# Reshaping a minibinder against a methyltransferase

The binder covers a mostly helical surface of protein-glutamate O-methyltransferase from Methylocystis, where hydrophobic side chains lie among arginines, bordered by strands and loops. It has 64 residues and meets this surface with two helices and their connecting loop.

Target sequence: MPGDSGMSFVFARFRRALEERTGISLDADKEYLAESRLSPIMRQHGFPDIAPLVDAFERGEDPSLVQKVIDAMTTNETLFFRDRTPFESFRWHVLPDLLRRRSAERSLRFWCAACSTGQEAYSVAMTLDQEARALRGWSIDILATDLSTSAIETARAGSYSHFEVQRGLPTGHLLRYFHRKEESWRINEHMRARIEFQDFNLLWDFAPLGTFDAIFCRNVLMYFEPETRRAILGRLERALNPGGFLFLGASEGASEAGGMFAPVSGDGVWQARHVETPQKLAVPA

Starting binder: GMTPEEEEMQAYFDVVEELQAFLIKKFGDLGDLDDENDAEDEAAFDEVNDAVDSNDLEAWLEAQ

In silico complex, binder last:
Amino acid sequence: MPGDSGMSFVFARFRRALEERTGISLDADKEYLAESRLSPIMRQHGFPDIAPLVDAFERGEDPSLVQKVIDAMTTNETLFFRDRTPFESFRWHVLPDLLRRRSAERSLRFWCAACSTGQEAYSVAMTLDQEARALRGWSIDILATDLSTSAIETARAGSYSHFEVQRGLPTGHLLRYFHRKEESWRINEHMRARIEFQDFNLLWDFAPLGTFDAIFCRNVLMYFEPETRRAILGRLERALNPGGFLFLGASEGASEAGGMFAPVSGDGVWQARHVETPQKLAVPA
Amino acid sequence: GMTPEEEEMQAYFDVVEELQAFLIKKFGDLGDLDDENDAEDEAAFDEVNDAVDSNDLEAWLEAQ
């Protein structure tokens, strides 16, 4: 009997356990989604339904199982140049500002937070390569992170199916940056070498990562509760160099961060304000 | 068996691979274009993108 009352109680336990580990708030009406994503894991471990999987996930005694569950629930589809206009803003508005602002240092650091299977990070890298002449003599670092270890493994490999490269990737970029391998296309080694991929949980302290001139944290904040989102936005603001930029998804906003960011464009680009305390900025009457 | 959409996608990528081989033969390693040839190389890629947008890729390739 699919969807009986026993499933509702087990699903509530799963939602709590997932949120505790990842911060991700899964809606109560997403039981079908969770079951669909966890079904391969249940078959692999011989679980007859979701309950024993949730028991094992809560106990946490099998780290491989825990990580597979996290990966299954946190790896979401993305595409190259997602929404397109943020990358146009990056190339034609943000980069010129950064080149002027950082001309003394001649060093730029970028962070693709929650990069999934890597398409976003590679879109950033390809955009920077299009501006290689302007960036000659600059030190460029790209960090790309995700909570899903399987997503990071895919991103490091840089191999994508025909369906994946067809979505959003201009033919000229495919010709220039990729080579066909049987039924897939692999991004060139020099592009893969430009990005440092690592596992990272957005609930953690960002200080060990250093600071950045632009951060892409797109299409992930919507999965957190409002209090958690505000905390992440605060850490993102502190991780940005003065005047640095934050890229959010088209349906996401930074206005709930209490004035820490000012909108730059209508396509999810925000600039860190780094507002000091009002007492330090007060003007005498 | 592939669906008609999958067959069309396969044909597209076959043409793209053939085009890539042609461009490498003509211009060398596409990912390592140097400064002195950048303008001519970018014009060539603009022509390719125009041909793709108009569905004339095979005709463009044949004309080269």
């Amino acid at each position: 009997m699919p969807g009986d009352s026993g499933m509702s109680f087990v699903f509530a336990r799963f939602r709590r356990a997932l949120e505790e580990r990842t911060g991700i708030s899964l809606d109560a009406d997403k039981e079908y989604l969770a079951e669909s994503r966890l079904s391969p894991i249940m078959r692999q471990h011989g679980f007859p339904d979701i309950a024993p999987l949730v028991d094992a996930f809560e106990r946490g005694e099998d780290p491989s199982l825990v990580q597979k569950v996290i990966d299954a629930m946190t790896t979401n589809e993305t595409l190259f140049f997602r929404d397109r206009t943020p990358f146009e803003s990056f190339r034609w508005h943000v980069l010129p500002d950064l080149l002027r602002r950082r001309s003394a240092e001649r060093s730029l650091r970028f962070w693709c937070a929650a990069c999934s299977t890597g398409q976003e990070a590679y879109s950033v890298a390809m955009t920077l390569d299009q501006e290689a002449r302007a960036l000659r003599g600059w030190s460029i670092d790209i960090l790309a992170t995700d909570l899903s270890t399987s997503a990071i493994e895919t991103a490091r490999a840089g191999s994508y199916s025909h369906f994946e490269v067809q979505r959003g990737l201009p033919t000229g970029h495919l010709l220039r940056y990729f080579h066909r391998k049987e039924e897939s296309w692999r991004i060139n080694e020099h592009m893969r070498a430009r990005i440092e991929f690592q596992d990272f949980n957005l609930l953690w302290d960002f200080a060990p990562l250093g600071t950045f001139d632009a951060i892409f944290c797109r299409n992930v904040l919507m999965y957190f509760e409002p209090e958690t989102r505000r905390a992440i936005l605060g850490r993102l603001e502190r991780a940005l160099n003065p005047g640095g930029f934050l890229f959010l998804g088209a349906s996401e906003g930074a206005s709930e961060a209490g004035g820490m960011f000012a909108p730059v464009s209508g396509d999810g680009v925000w600039q860190a304000r780094h507002v000091e305390t009002p007492q330090k900025l007060a003007v005498p009457a | 068996g592939m669906t008609p959409e999958e067959e069309e996608m396969q044909a597209y990528f076959d043409v793209v691979e053939e085009l890539q081989a042609f461009l490498i033969k003509k211009f060398g390693d596409l990912g390592d274009l140097d400064d002195e040839n950048d303008a001519e190389d970018e014009a060539a890629f603009d022509e390719v993108n125009d041909a793709v947008d108009s569905n004339d890729l095979e005709a463009w390739l044949e004309a080269q």

All structures and effects on binding are computed, not measured, and reflect how a structure prediction model judges the interface. Each trial makes one swap in the template, meaning the best design so far.

## S54A

Q: Binder S54, in helix 2, makes no lasting target contact. True or false: S54A costs some predicted binding.

A: False; predicted binding is retained, and the template stands. Alanine also stays clear of the target, which probably explains the indifference.

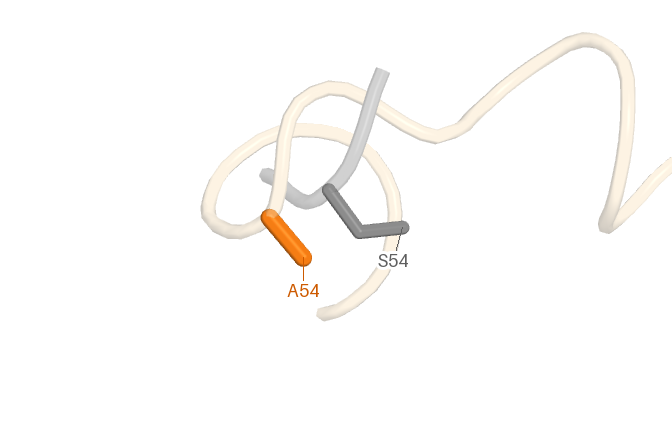
S54A has no target residue near enough to draw; close-ups show the old side chain gray, the new one orange and target residues blue. The close-ups each come from a single predicted structure, whose polar contacts are dashed; only those that persist from model to model count as bonds in the text.

## D41L

Q: Binder D41, in helix 2, has no consistent partner on the target. Would you expect D41L to help engagement?

A: Yes, it is predicted to help, and L41 enters the template. Leucine only grazes target R176, but binder D38 gains a salt bridge to that arginine, and binder F45 settles against target G172 and L175. Binder F13 loses target Q166. The benefit may come from better seating of helix 2.

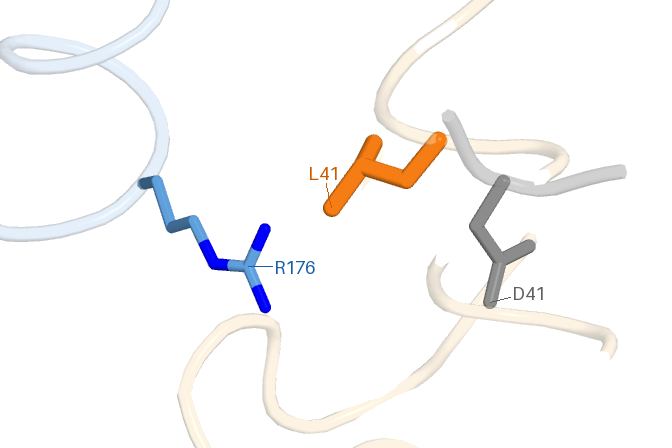
D41L beside target R176.

## L30I

Q: Binder L30, in the loop, brushes target L175 and R176. Is binding diminished in the L30I variant?

A: No, it is modelled as undiminished, and the template keeps L30. Isoleucine skims the same residues, so branching seems unimportant for so light a contact.

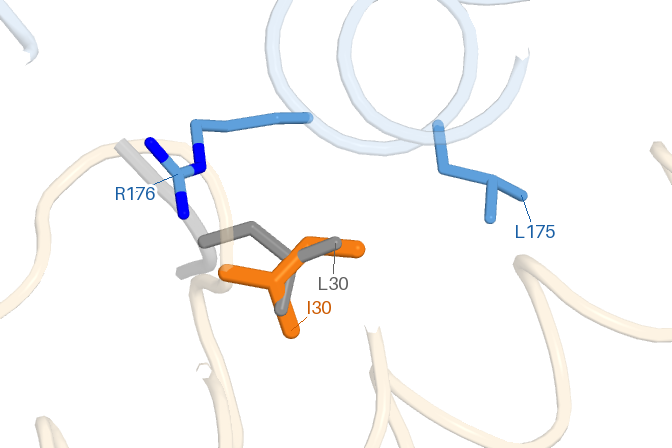
L30I with target L175 and R176.

## D35Q

Q: Binder D35, in helix 2, forms salt bridges with target R133 and R136, plus a backbone hydrogen bond with R133. Is D35Q bad news for binding?

A: The prediction is neither good nor bad, so D35 stays. Glutamine holds no steady contact, and binder V16 loses target L175. However, binder D34 picks up a salt bridge to target R136, which may compensate.

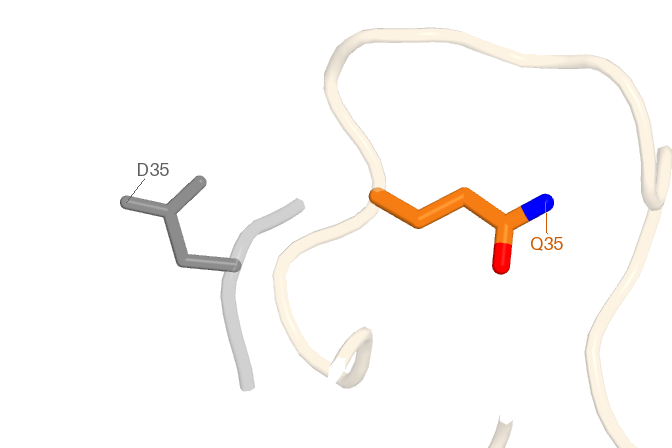
D35Q, with the old binder laid onto the new pose and no target residue near enough to draw.

## Y12L

Q: Binder Y12, in helix 1, hydrogen-bonds to target T171. What does Y12L do to affinity?

A: It reduces predicted affinity, and the template keeps Y12. Leucine finds no stable partner, binder V16 loses target L174 and L175, and binder D35 loses its bridge to target R136. Tyrosine's reach and hydroxyl probably help hold this helix in position.

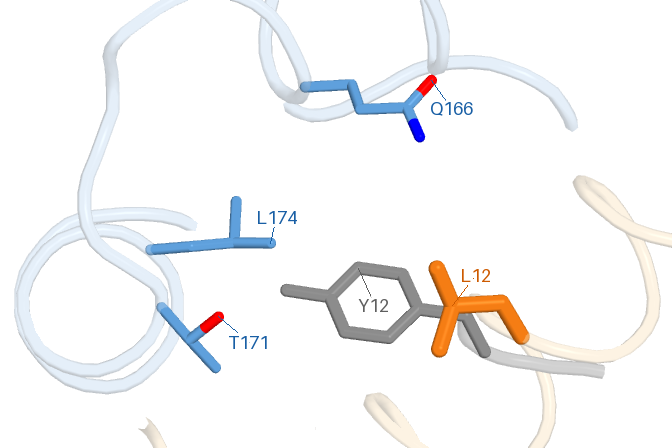
Y12L with target Q166, T171 and L174.

## N49H

Q: Binder N49, in helix 2, hydrogen-bonds to the backbone of target G172. Is binding better after N49H, or not?

A: Not better; predicted binding is about unchanged, and N49 stays. Histidine makes no lasting contact, binder V48 and V52 lose target T171, and binder V16 loses target L174. The contacts do not explain why these losses are tolerated.

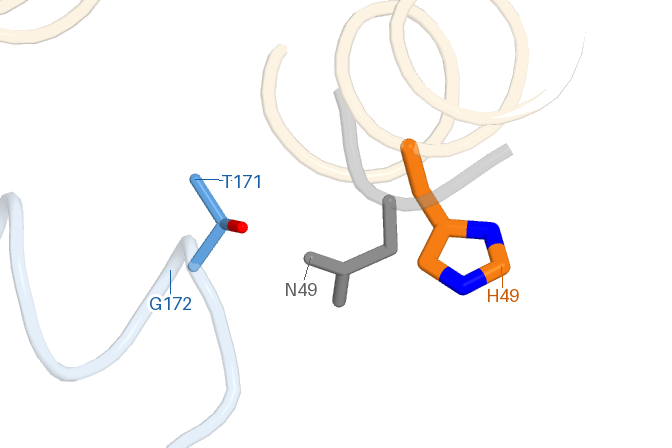
N49H with target T171 and G172.

## G31N

Q: Binder G31, in the loop, lightly touches target R176 and H190. True or false: G31N costs the binder some binding.

A: False; it gains predicted binding, and N31 joins the template. Asparagine hydrogen-bonds to the backbone of target R176 and rests against H190. An amide side chain plausibly bridges a gap that glycine leaves open.

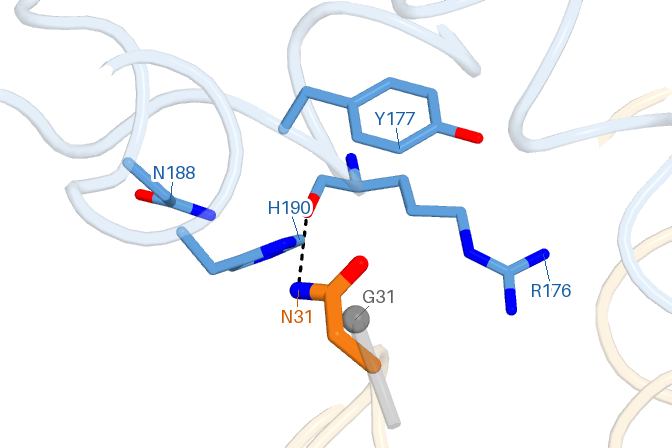
G31N with target R176, Y177, N188 and H190.

## F45L

Q: Binder F45, in helix 2, lies against target G172, L175 and R176. Would you expect F45L to help engagement?

A: Yes, the model predicts that it helps, and L45 is carried forward. Leucine keeps the same partners, while binder L23 and V48 now reach target L175. The smaller side chain may let both helices close around that residue.

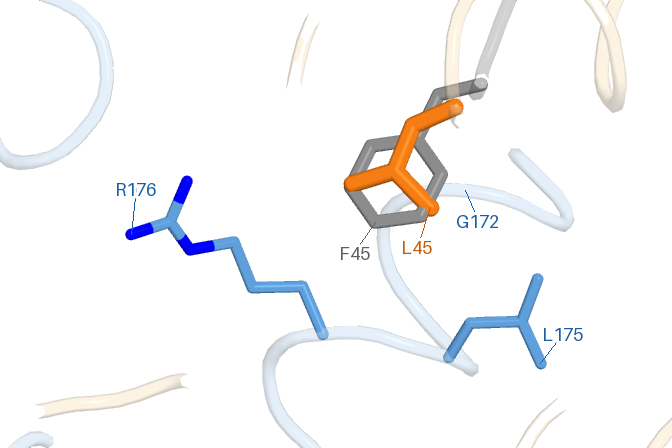
F45L with target G172, L175 and R176.

## Q10R

Q: Binder Q10, in helix 1, has no persistent target contact. Is binding diminished in the Q10R variant?

A: No, computed binding is about the same, and Q10 stays. Arginine forms a salt bridge with target E183. Binder F13 gains a backbone hydrogen bond with target R180 and binder D35 a bridge to target R133, while binder M9 loses target Q166. The new charge pairs may add little because water competes for them.

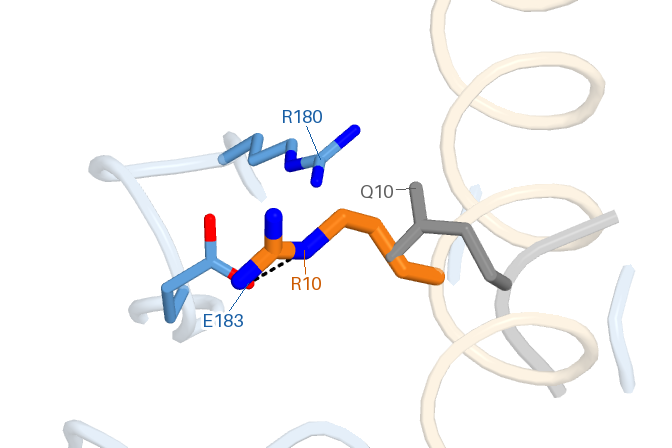
Q10R with target R180 and E183.

## D38A

Q: Binder D38, in helix 2, forms a salt bridge with target R176. Is D38A bad news for binding?

A: It is predicted to be neither good nor bad, leaving the template as it is. Alanine loses the contact, and binder L30 loses a backbone hydrogen bond with target R176. A new bridge from binder E42 to target R91 may offset this.

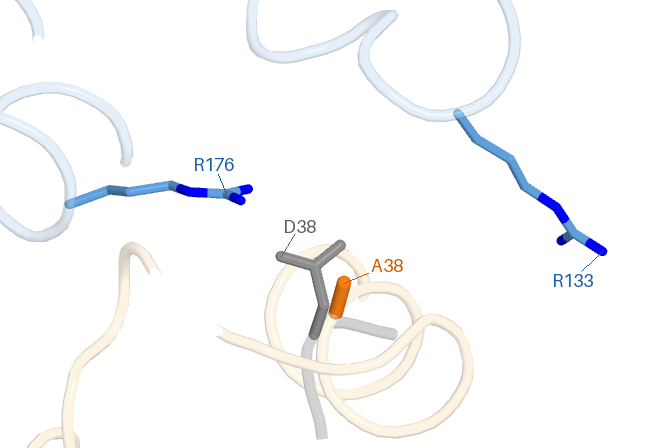
D38A with target R133 and R176.

## N31Q

Q: In the current template, binder loop residue N31 rests against target H190. What does N31Q do to affinity?

A: It leaves predicted affinity about where it is, so N31 remains. Glutamine trades that packing for a hydrogen bond to the backbone of target R176. Either amide apparently supplies a useful contact.

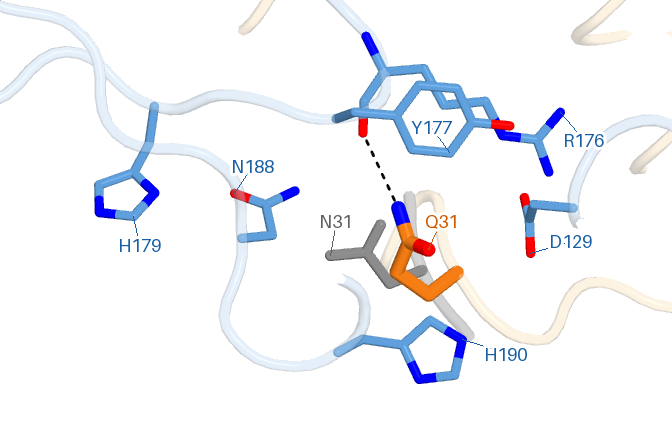
N31Q with target D129, R176, Y177, H179, N188 and H190.

## E17Q

Q: Binder E17, in helix 1, lies against target R180 and W185 and forms a salt bridge with R180. Is binding better after E17Q, or not?

A: Not better; modelled binding is much the same, and E17 stays. Glutamine loses target W185 but still meets R180, now through packing and a hydrogen bond. A neutral polar partner seems sufficient.

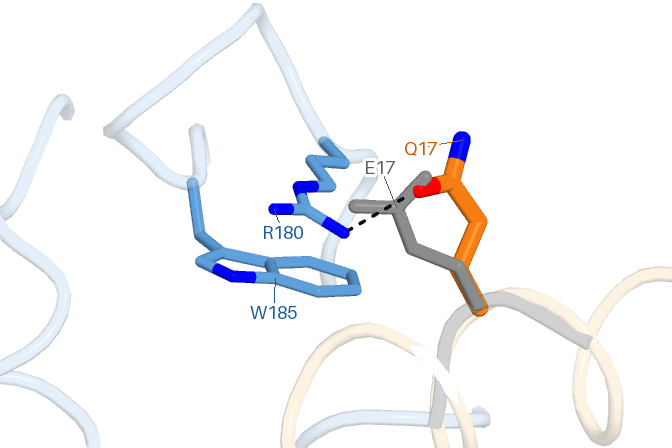
E17Q with target R180 and W185.

## L19V

Q: Binder L19, in helix 1, presses against target L175. True or false: L19V costs some binding.

A: False; predicted binding improves, and V19 enters the template. Valine still touches target L175. Binder V16 shifts from target L174 to T171, binder V48 loses target T171, and binder F13 gains a backbone hydrogen bond with target R180. Less bulk may let helix 1 settle more favorably.

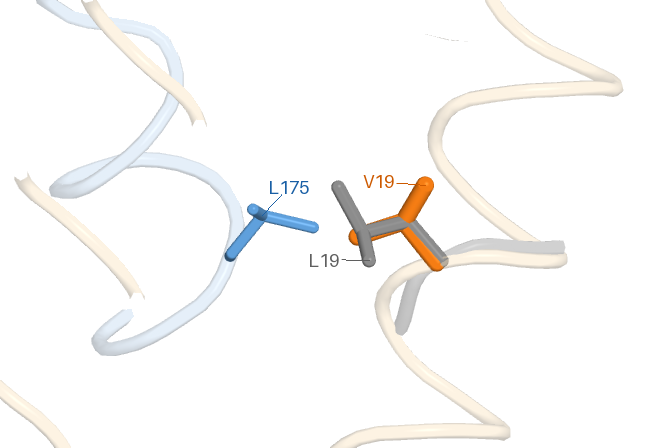
L19V beside target L175.

## L45I

Q: Binder L45, in helix 2, covers target G172, L175 and R176. Would you expect L45I to help engagement?

A: No, it is predicted to hinder engagement, so L45 stays. Isoleucine keeps target G172 and R176 but misses L175, which both leucine and phenylalanine reach. Binder L41 loses target R176, and binder N49 loses its hydrogen bond to the backbone of target T171. Branching next to the backbone probably fits poorly here.

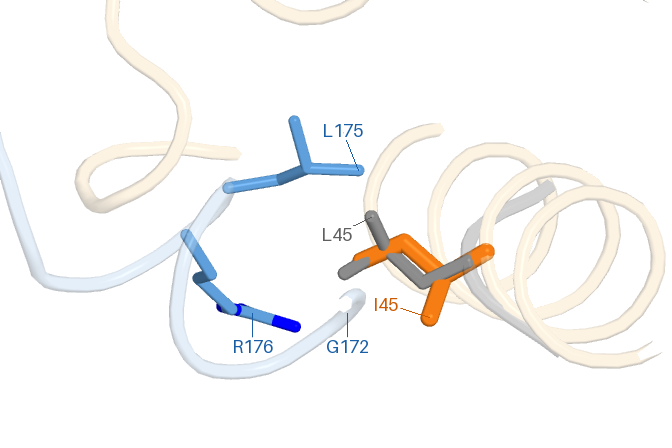
L45I with target G172, L175 and R176.

## F13Y

Q: Binder F13, in helix 1, nestles among target H162, V165, Q166, L174 and W185 and makes a backbone hydrogen bond with R180. Is binding diminished in the F13Y variant?

A: No, predicted binding holds level, and the template keeps F13. Tyrosine retains all these contacts except target Q166, suggesting that the shared ring matters more than the hydroxyl.

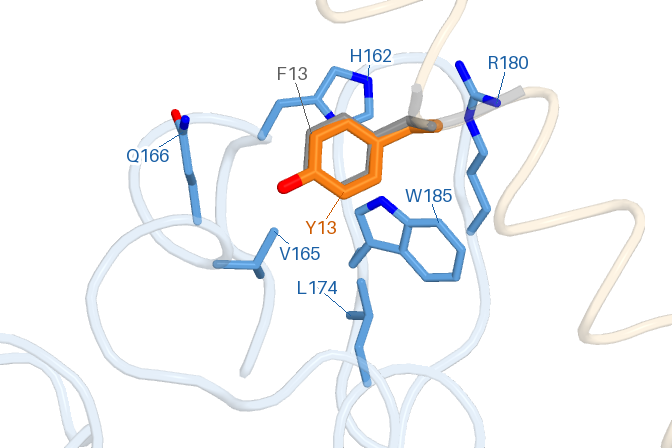
F13Y with target H162, V165, Q166, L174, R180 and W185.

## What this target wants

The best design is L19V/G31N/D41L/F45L. Its interface is confidently modelled, and its predicted binding is far better than that of the starting binder.

Final sequence: GMTPEEEEMQAYFDVVEEVQAFLIKKFGDLNDLDDENDAELEAALDEVNDAVDSNDLEAWLEAQ

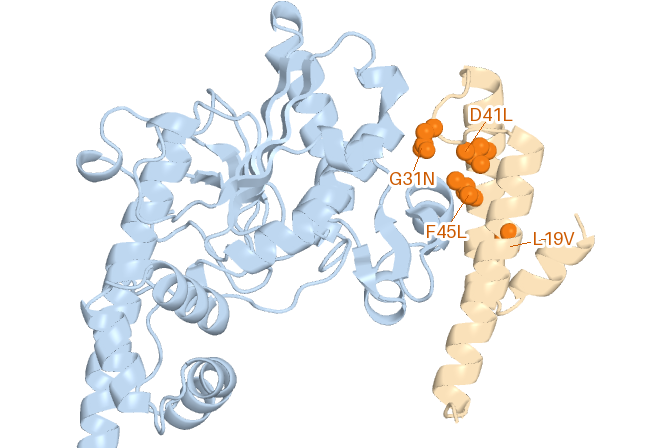
The final complex, with the target pale blue, the binder pale orange and the L19V/G31N/D41L/F45L side chains as orange spheres.

The predictions favor well-fitted hydrophobic side chains around target L175, which binder V16, V19, L23, L45 and V48 surround. Fit appears to matter more than bulk: valine beats leucine at binder position 19, and leucine beats both phenylalanine and isoleucine at 45. Beside target R176, they favor leucine over aspartate at binder position 41 and an amide over glycine at 31.

On helix 1, the models favor binder Y12 facing target T171, and accept phenylalanine or tyrosine at binder position 13 against target V165, L174 and W185. Binder Q20 hydrogen-bonds to the backbone of target L175 and F178, and binder D14 pairs with target R180, although no trial tests either.

Acidic side chains complement the target's arginines, but the charges at binder positions 17, 35 and 38 can each be removed singly with little predicted effect, and an added salt bridge from position 10 brings no clear gain. The swaps to avoid, by these predictions, are Y12L, which gives up the hydrogen bond to target T171, and L45I, which gives up packing against target L175.